# Minibinder replacements against a putative lactoylglutathione lyase relative

The target was a putative enzyme related to lactoylglutathione lyase, from Actinomycetes.

Target sequence: MAAGRSETSGRPAAIRPDVRPPPDRGKIETVMTLTATVLDAPDAQSLARFYRDLLGWPLRDDEPGWATLRPTDGGAGLSFQTEPDYRRPTWPASGDDQRMMAHLDIKVDDLEAAGARAVAAGATLADFQPQDGVRVYLDPAGHPFCLFLEGW

Starting binder sequence: NNVTDEERKKAYSKIQPFILHQIMKNPDKEKALKEIEEEFKILKPYLNEEQIKKVEKSIKKYKDYQ

Modelled complex:
Amino acid sequence: MAAGRSETSGRPAAIRPDVRPPPDRGKIETVMTLTATVLDAPDAQSLARFYRDLLGWPLRDDEPGWATLRPTDGGAGLSFQTEPDYRRPTWPASGDDQRMMAHLDIKVDDLEAAGARAVAAGATLADFQPQDGVRVYLDPAGHPFCLFLEGW
Amino acid sequence: NNVTDEERKKAYSKIQPFILHQIMKNPDKEKALKEIEEEFKILKPYLNEEQIKKVEKSIKKYKDYQ
């Protein structure tokens, strides 16, 4: 249960002491906040621990089917859902293989140091690297993700 | 000949992710290469020599990858 659990934008409308009657807008205004991207995994807790070690973000939820990471600075986090019929995506894309529908781009200031951290956490450097300013890794569930330098 | 730094940065910031996107998402390698080369042709006048060499290197790596 991802989206419904994360909803926190229900701030009540403020009552203003100095106000004229509110104008009729014809539409109801709402606040939308992206709280996380959800990744499928064969084991949500294991994949969450990989990204905890990679990104330094604390675990929040930590259950066999569902785990979450939330950056301490309040930005959007990552959530992980166990998928029983999980199929690893391929890199590069090929034929009828499971395709990746999205990937993470992670800006770093040092590709070598960040790559070493990624491998130490459990990533694999992908066999094919088409661009010098980007390193493609596979996370332990096989999701390709990119480490990149600013301005590459 | 007098491409601004902003135009050059924009062109480069378009072609690099486009190449990666084609490699990542397009299972038909010949079609992916065609799309990459067509986009590169459009953007090439805005790139400097170093950027052009980097793009050509990426294309060659992808062509040669088995």

All structures and changes in binding described here were computed, not measured.

## Step 1: p.Ile19Gln/p.Lys25Leu/p.Pro27Ile/p.Lys57Asp

Together, these four binder replacements were predicted to weaken binding, so the starting sequence remained the working design. Binder Lys25 had rested on target Met100, Pro27 had lain against the target loop around Gly95, and Lys57 had formed a salt bridge with target Asp132. Asp57 may have repelled that carboxylate, but the variant could not be placed reliably and no single cause was isolated.

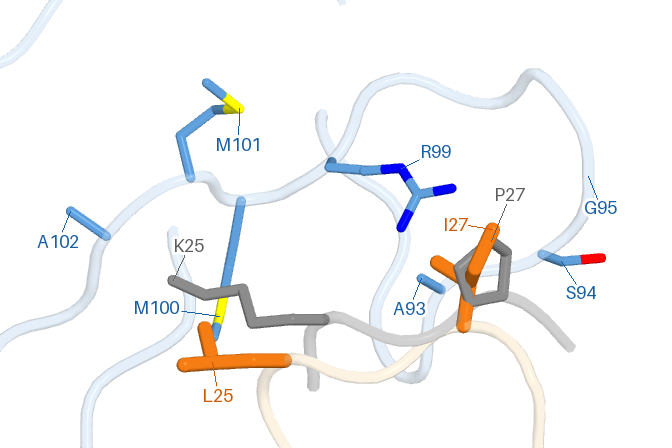
The p.Lys25Leu/p.Pro27Ile sites, with old side chains gray, new ones orange and target residues, including Gly95, Arg99 and Met100, blue. These views use one predicted model apiece and draw its polar contacts as dashes; the description keeps to bonds found in a majority of the models.

## Step 2: p.Met24Tyr

This variant was predicted to bind more weakly and was set aside. Met24, on the binder's first helix, had nestled against target Trp91, Met100 and His103. A rigid ring may have been harder to accommodate in this sequence, although no dependable pose emerged to show it.

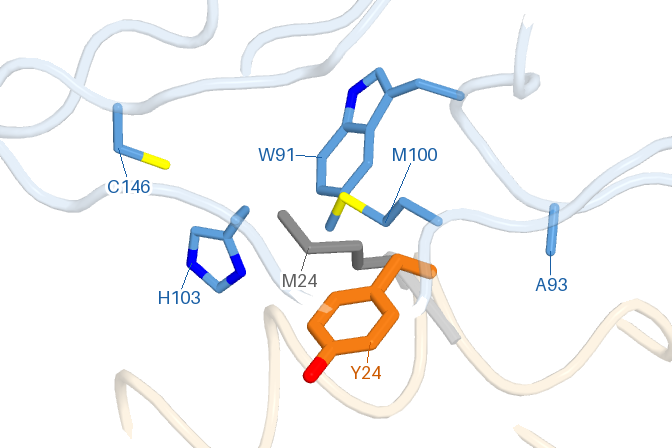
The p.Met24Tyr site with target Trp91, Met100, His103 and Cys146.

## Step 3: p.Lys57Arg

Arginine was predicted to be tolerated, but offered no advantage and was not kept. From the binder's third helix, it made the same salt bridge to target Asp132 as lysine had, consistent with either long, positive side chain serving.

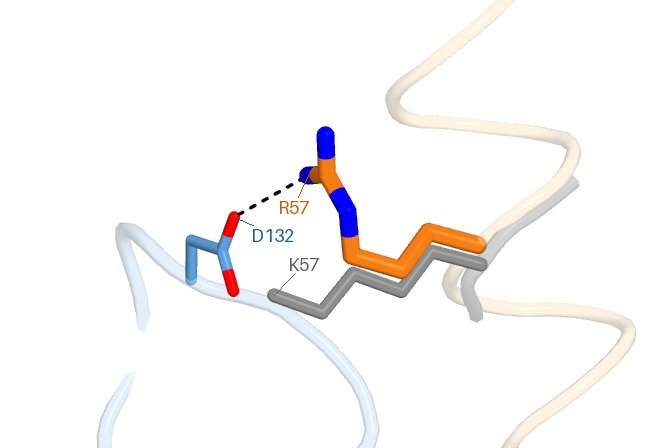
The p.Lys57Arg site with target Asp132.

## Step 4: p.Lys25Met

This replacement was predicted to strengthen binding and entered the working design. At the end of the binder's first helix, Lys25 had touched target Met100 and hydrogen-bonded to the Met101 backbone. Methionine traded that bond for packing along target Met100, Met101 and Ala102, suggesting that this stretch suited a nonpolar neighbor. Binder Pro17 also gained contact with target Trp152.

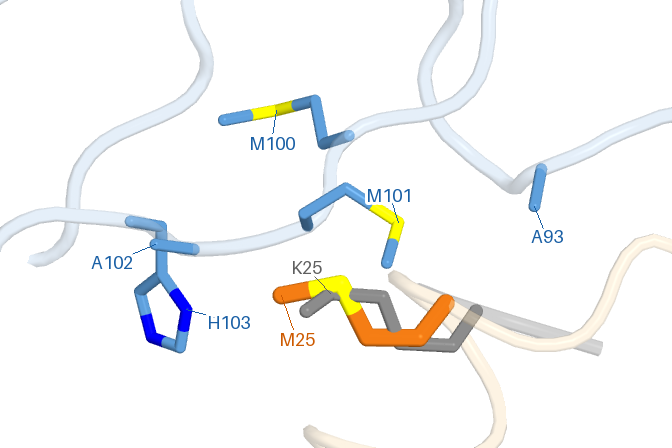
The p.Lys25Met site with target Met100, Met101 and Ala102.

## Step 5: p.Pro17Arg

Predicted binding was essentially unchanged, and the working design stayed as it was. In the binder's first helix, Arg17 retained proline's contact with target Trp152 and added a salt bridge to Asp105. Binder Lys61 meanwhile lost a hydrogen bond to the target Gln129 backbone, perhaps offsetting the gain.

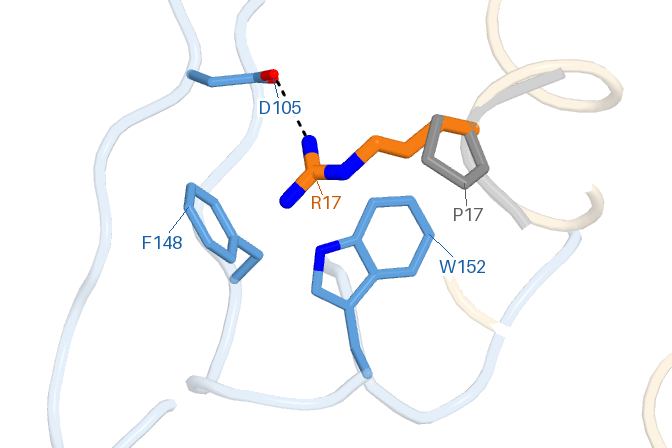
The p.Pro17Arg site with target Asp105, Phe148 and Trp152.

## Step 6: p.Pro17Arg/p.Ile23Met/p.Glu35Lys

The combination was predicted to be advantageous, and all three replacements were carried forward. Binder Arg17 again paired with target Asp105 and now also hydrogen-bonded to the Trp152 backbone. Binder Met23 kept isoleucine's contacts with target Trp91, Ala93 and Pro130, but not Pro92 or Phe128. Position 35, on the second helix, made no lasting target contact before or after. Since Arg17 alone had been neutral, one or both companions probably mattered, though the contacts did not show how.

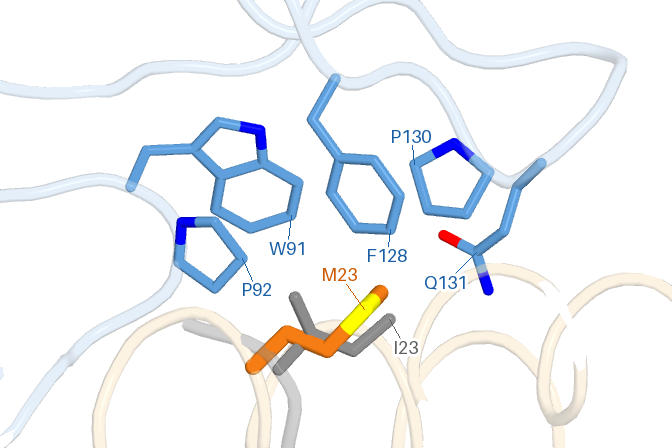
The p.Ile23Met site with target Trp91, Pro92, Phe128 and Pro130.

## Step 7: p.Met24Lys

Lysine was predicted to be severely damaging and was rejected. Binder Met24 had packed against target Trp91, His103 and Pro144. Lysine occupied much the same site and even hydrogen-bonded to His103, but that probably could not repay the cost of putting a charge in largely nonpolar surroundings. Binder Leu20 also lost its packing against target Cys146 and Trp152.

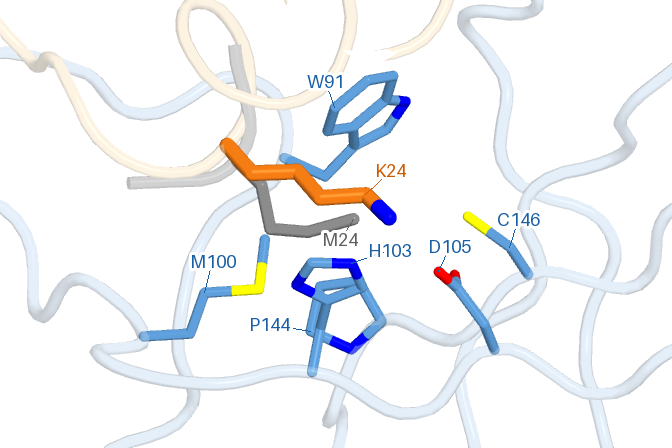
The p.Met24Lys site with target Trp91, Met100, His103 and Pro144.

## Step 8: p.Tyr62Leu

The leucine variant was predicted to bind far more weakly, so tyrosine stayed. From the binder's third helix, Tyr62 had leaned on target Pro92 and Phe128. The variant had no convincing pose; presumably a shorter, branched side chain could not replace the flat ring against those partners.

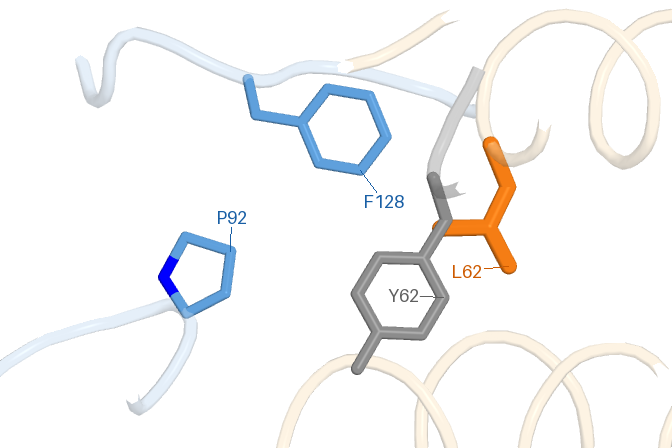
The p.Tyr62Leu site with target Pro92 and Phe128.

## Step 9: p.Asn26Trp

This replacement was predicted to weaken binding greatly and was dropped. Asn26, in the loop after the binder's first helix, had only grazed target Ala93, so lost contacts explained little. Tryptophan may have crowded or reshaped the loop, but its placement remained uncertain.

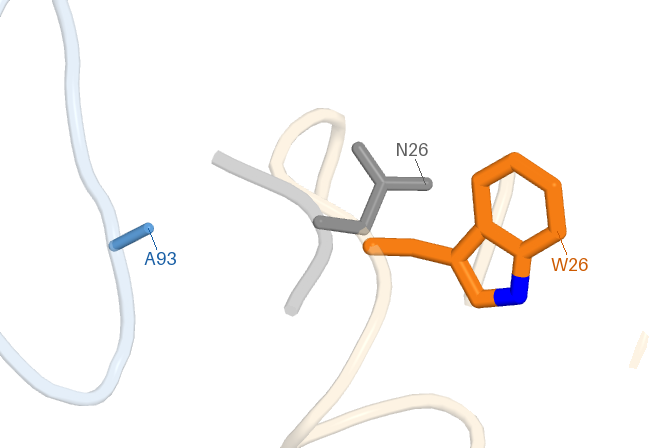
The p.Asn26Trp site with target Ala93.

## Step 10: p.Met24Glu/p.Pro27Thr/p.Tyr65Phe

These replacements were predicted to be highly damaging, and none was kept. Binder Met24 had sat against target Trp91, Pro27 had shared a backbone hydrogen bond with target Gly95, and Tyr65 had covered target Pro92 and Phe128. A charge at position 24 was again a plausible problem, but with three changes and no reliable complex, the cause stayed open.

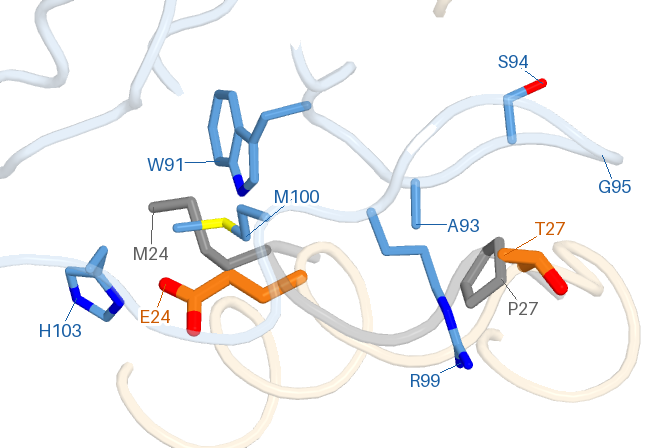
The p.Met24Glu/p.Pro27Thr sites with target Trp91, Gly95, Met100 and His103.

## Step 11: p.Gln16Phe/p.Pro27Asp/p.Tyr65Trp

Much weaker binding was predicted, and the working design was retained. Binder Gln16 had hydrogen-bonded to target Gln131 through both backbone and side chain, and phenylalanine could not supply the latter bond. Binder Asp27 added charge where proline had met the target loop, while Trp65 enlarged a ring that had faced target Phe128. Any of these could have contributed, as the binding geometry was unresolved.

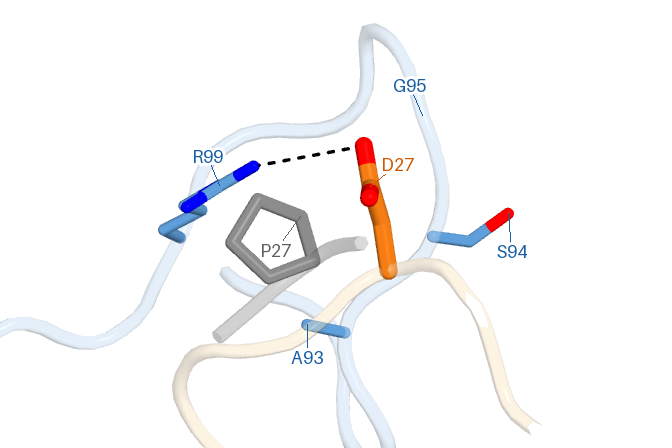
The p.Pro27Asp site with target Ala93, Ser94, Gly95 and Arg99.

## Step 12: p.Met24Tyr/p.Pro27Gly/p.Glu37Arg/p.Ser58Ala

This variant was predicted to bind more tightly and became the working design. Binder Tyr24 kept methionine's contacts with target Trp91, His103 and Pro144 and added Met100 and Cys146. Binder Gly27 gave up proline's packing but preserved the backbone bond to target Gly95. Binder Ala58 packed against target Pro130 in place of serine's hydrogen bond, and position 37 still made no steady contact.

Tyr24 had been unfavorable alone in step 2, so its value apparently depended on context. Glycine may have let the loop adjust around the ring, although the other accumulated replacements could also have been responsible.

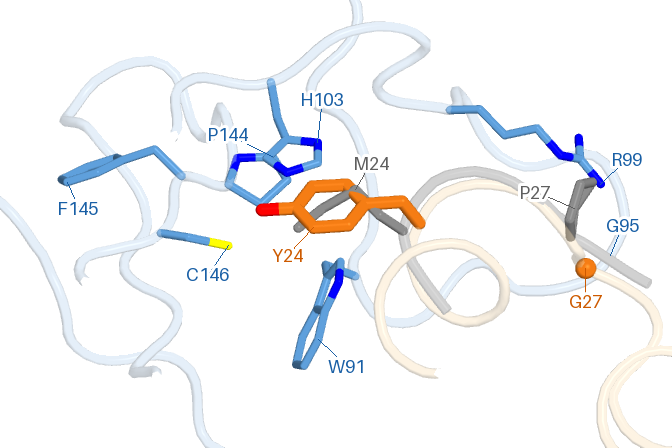
The p.Met24Tyr/p.Pro27Gly sites with target Trp91, Gly95, His103, Pro144 and Cys146.

## Step 13: p.Leu20Val

Valine was predicted to be tolerated but was not adopted. Binder Leu20 had packed against target Cys146 and Trp152, which the shorter valine merely brushed. That packing therefore seemed to contribute little.

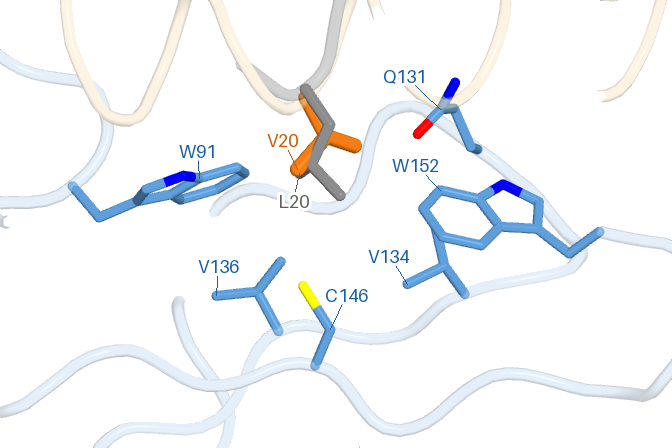
The p.Leu20Val site with target Trp91, Gln131, Cys146 and Trp152.

## Step 14: p.His21Asn

Asparagine was predicted to strengthen binding and was carried forward. His21, on the binder's first helix, had made no persistent contact, and Asn21 only skimmed target His103. The benefit may have been indirect: binder Tyr24 gained a hydrogen bond to the target Phe145 backbone, although binder Met25 lost its packing against target Met101.

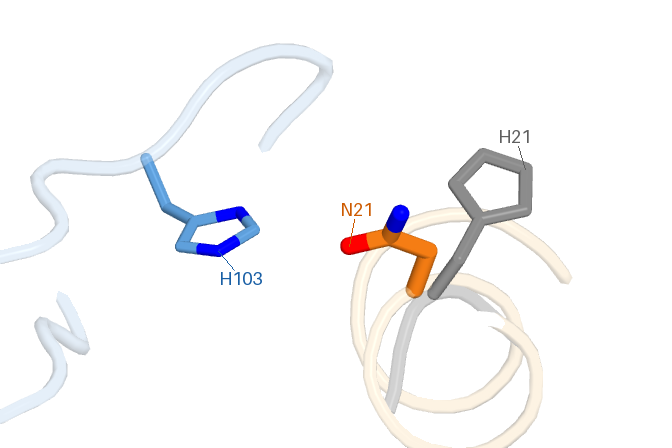
The p.His21Asn site with target His103.

## Step 15: p.Ser13Ala/p.Gln16Asp/p.Gly27Leu/p.Ala58Gly

This set was predicted to weaken binding sharply and was discarded. Binder Ser13 had hydrogen-bonded to the target Trp152 backbone, and Gln16 to target Gln131. Alanine removed the hydroxyl and aspartate shortened the reach, while Leu27 may have strained the binder's loop and Gly58 loosened its third helix. Without a trustworthy pose, these remained conjectures.

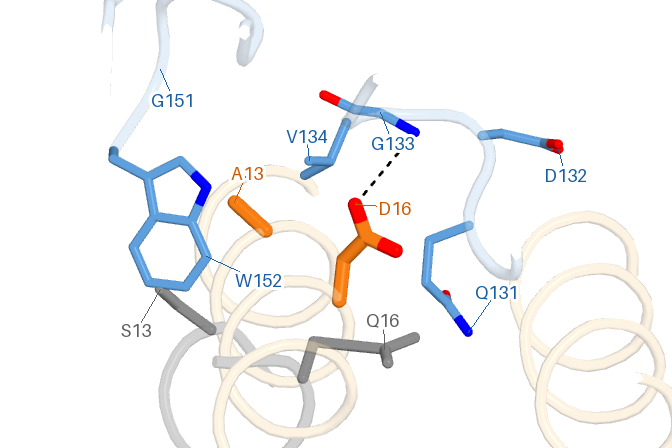
The p.Ser13Ala/p.Gln16Asp sites with target Gln131, Asp132 and Trp152.

## Step 16: p.Met23Ile/p.Gly27Ser/p.Lys61Ala

The variant was predicted to bind much more weakly and was not retained. Binder Ile23 lost methionine's contact with target Pro130, yet Ser27 added packing and a hydrogen bond at target Gly95, and Ala61, like lysine, touched target Phe128 and Pro130. These contacts did not account for so large a decline.

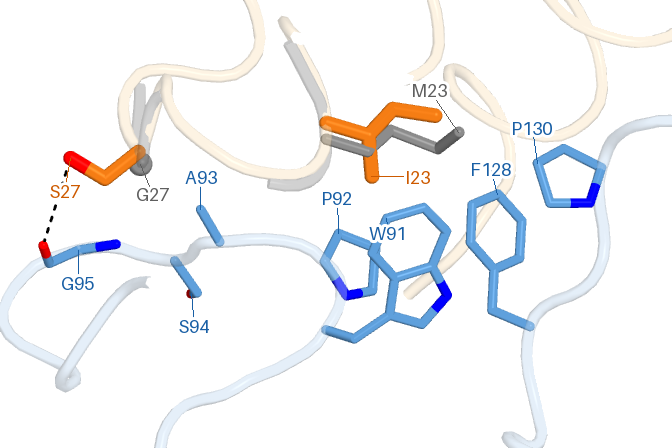
The p.Met23Ile/p.Gly27Ser sites with target Trp91, Gly95, Phe128 and Pro130.

## Step 17: p.Ile19Val/p.Leu20Phe/p.Tyr24His/p.Tyr65Asn

Together these were predicted to be very damaging, and the working design stood. Binder Tyr24 had spanned the target site between Trp91 and Cys146, and Tyr65 had rested on target Pro92 and Phe128. Smaller, more polar residues may have covered those surfaces poorly, and binder Phe20 may have been too bulky, but no credible pose was available to check.

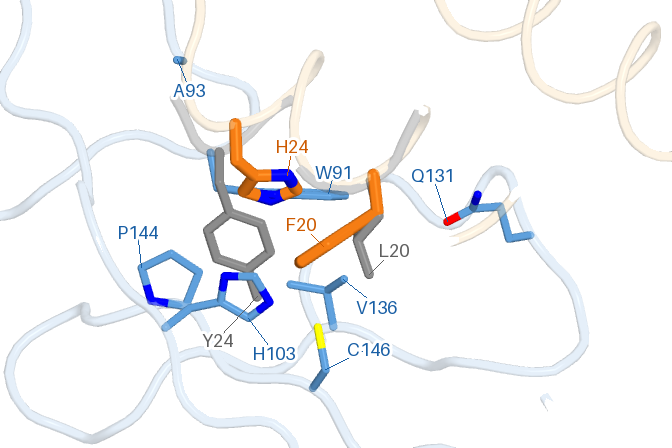
The p.Leu20Phe/p.Tyr24His sites, with the variant laid onto the earlier design's pose beside target Trp91, His103, Pro144 and Cys146.

## The resulting design and what the predictions favored

The best design came from step 14. It had a confidently modelled interface and was predicted to bind far more tightly than the start, carrying p.Pro17Arg/p.His21Asn/p.Ile23Met/p.Met24Tyr/p.Lys25Met/p.Pro27Gly/p.Glu35Lys/p.Glu37Arg/p.Ser58Ala.

Final binder sequence: NNVTDEERKKAYSKIQRFILNQMYMNGDKEKALKKIREEFKILKPYLNEEQIKKVEKAIKKYKDYQ

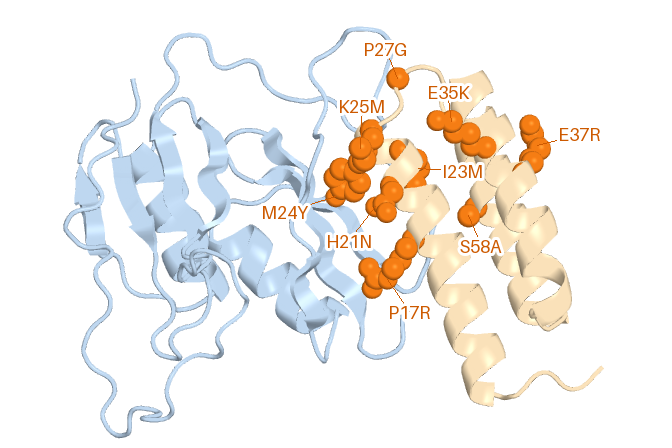
The whole final complex, with the target pale blue, the binder pale orange and side chains that differ from the start as orange spheres.

The predictions favored large, uncharged side chains at the center of the interface. Binder Met23 and Tyr24 gathered around target Trp91, though tyrosine was accepted only alongside other replacements. The rings of binder Tyr62 and Tyr65 covered target Pro92 and Phe128, with only Tyr62 tested alone. Methionine was preferred to lysine at binder position 25, and asparagine to histidine at 21.

Around this center, the favored design used polar partners: binder Ser13 for the target Trp152 backbone, Gln16 for target Gln131, Arg17 for target Asp105, Lys54 for target Asp132, and the Gly27 backbone for target Gly95. Binder positions 20 and 57 allowed conservative replacements.

The predictions argued against a charge at binder position 24, tryptophan at 26 and loss of the ring at 62. Less certainly, since these changes came only in combinations, they discouraged replacing Gln16 or Tyr65, or moving away from glycine or proline at 27.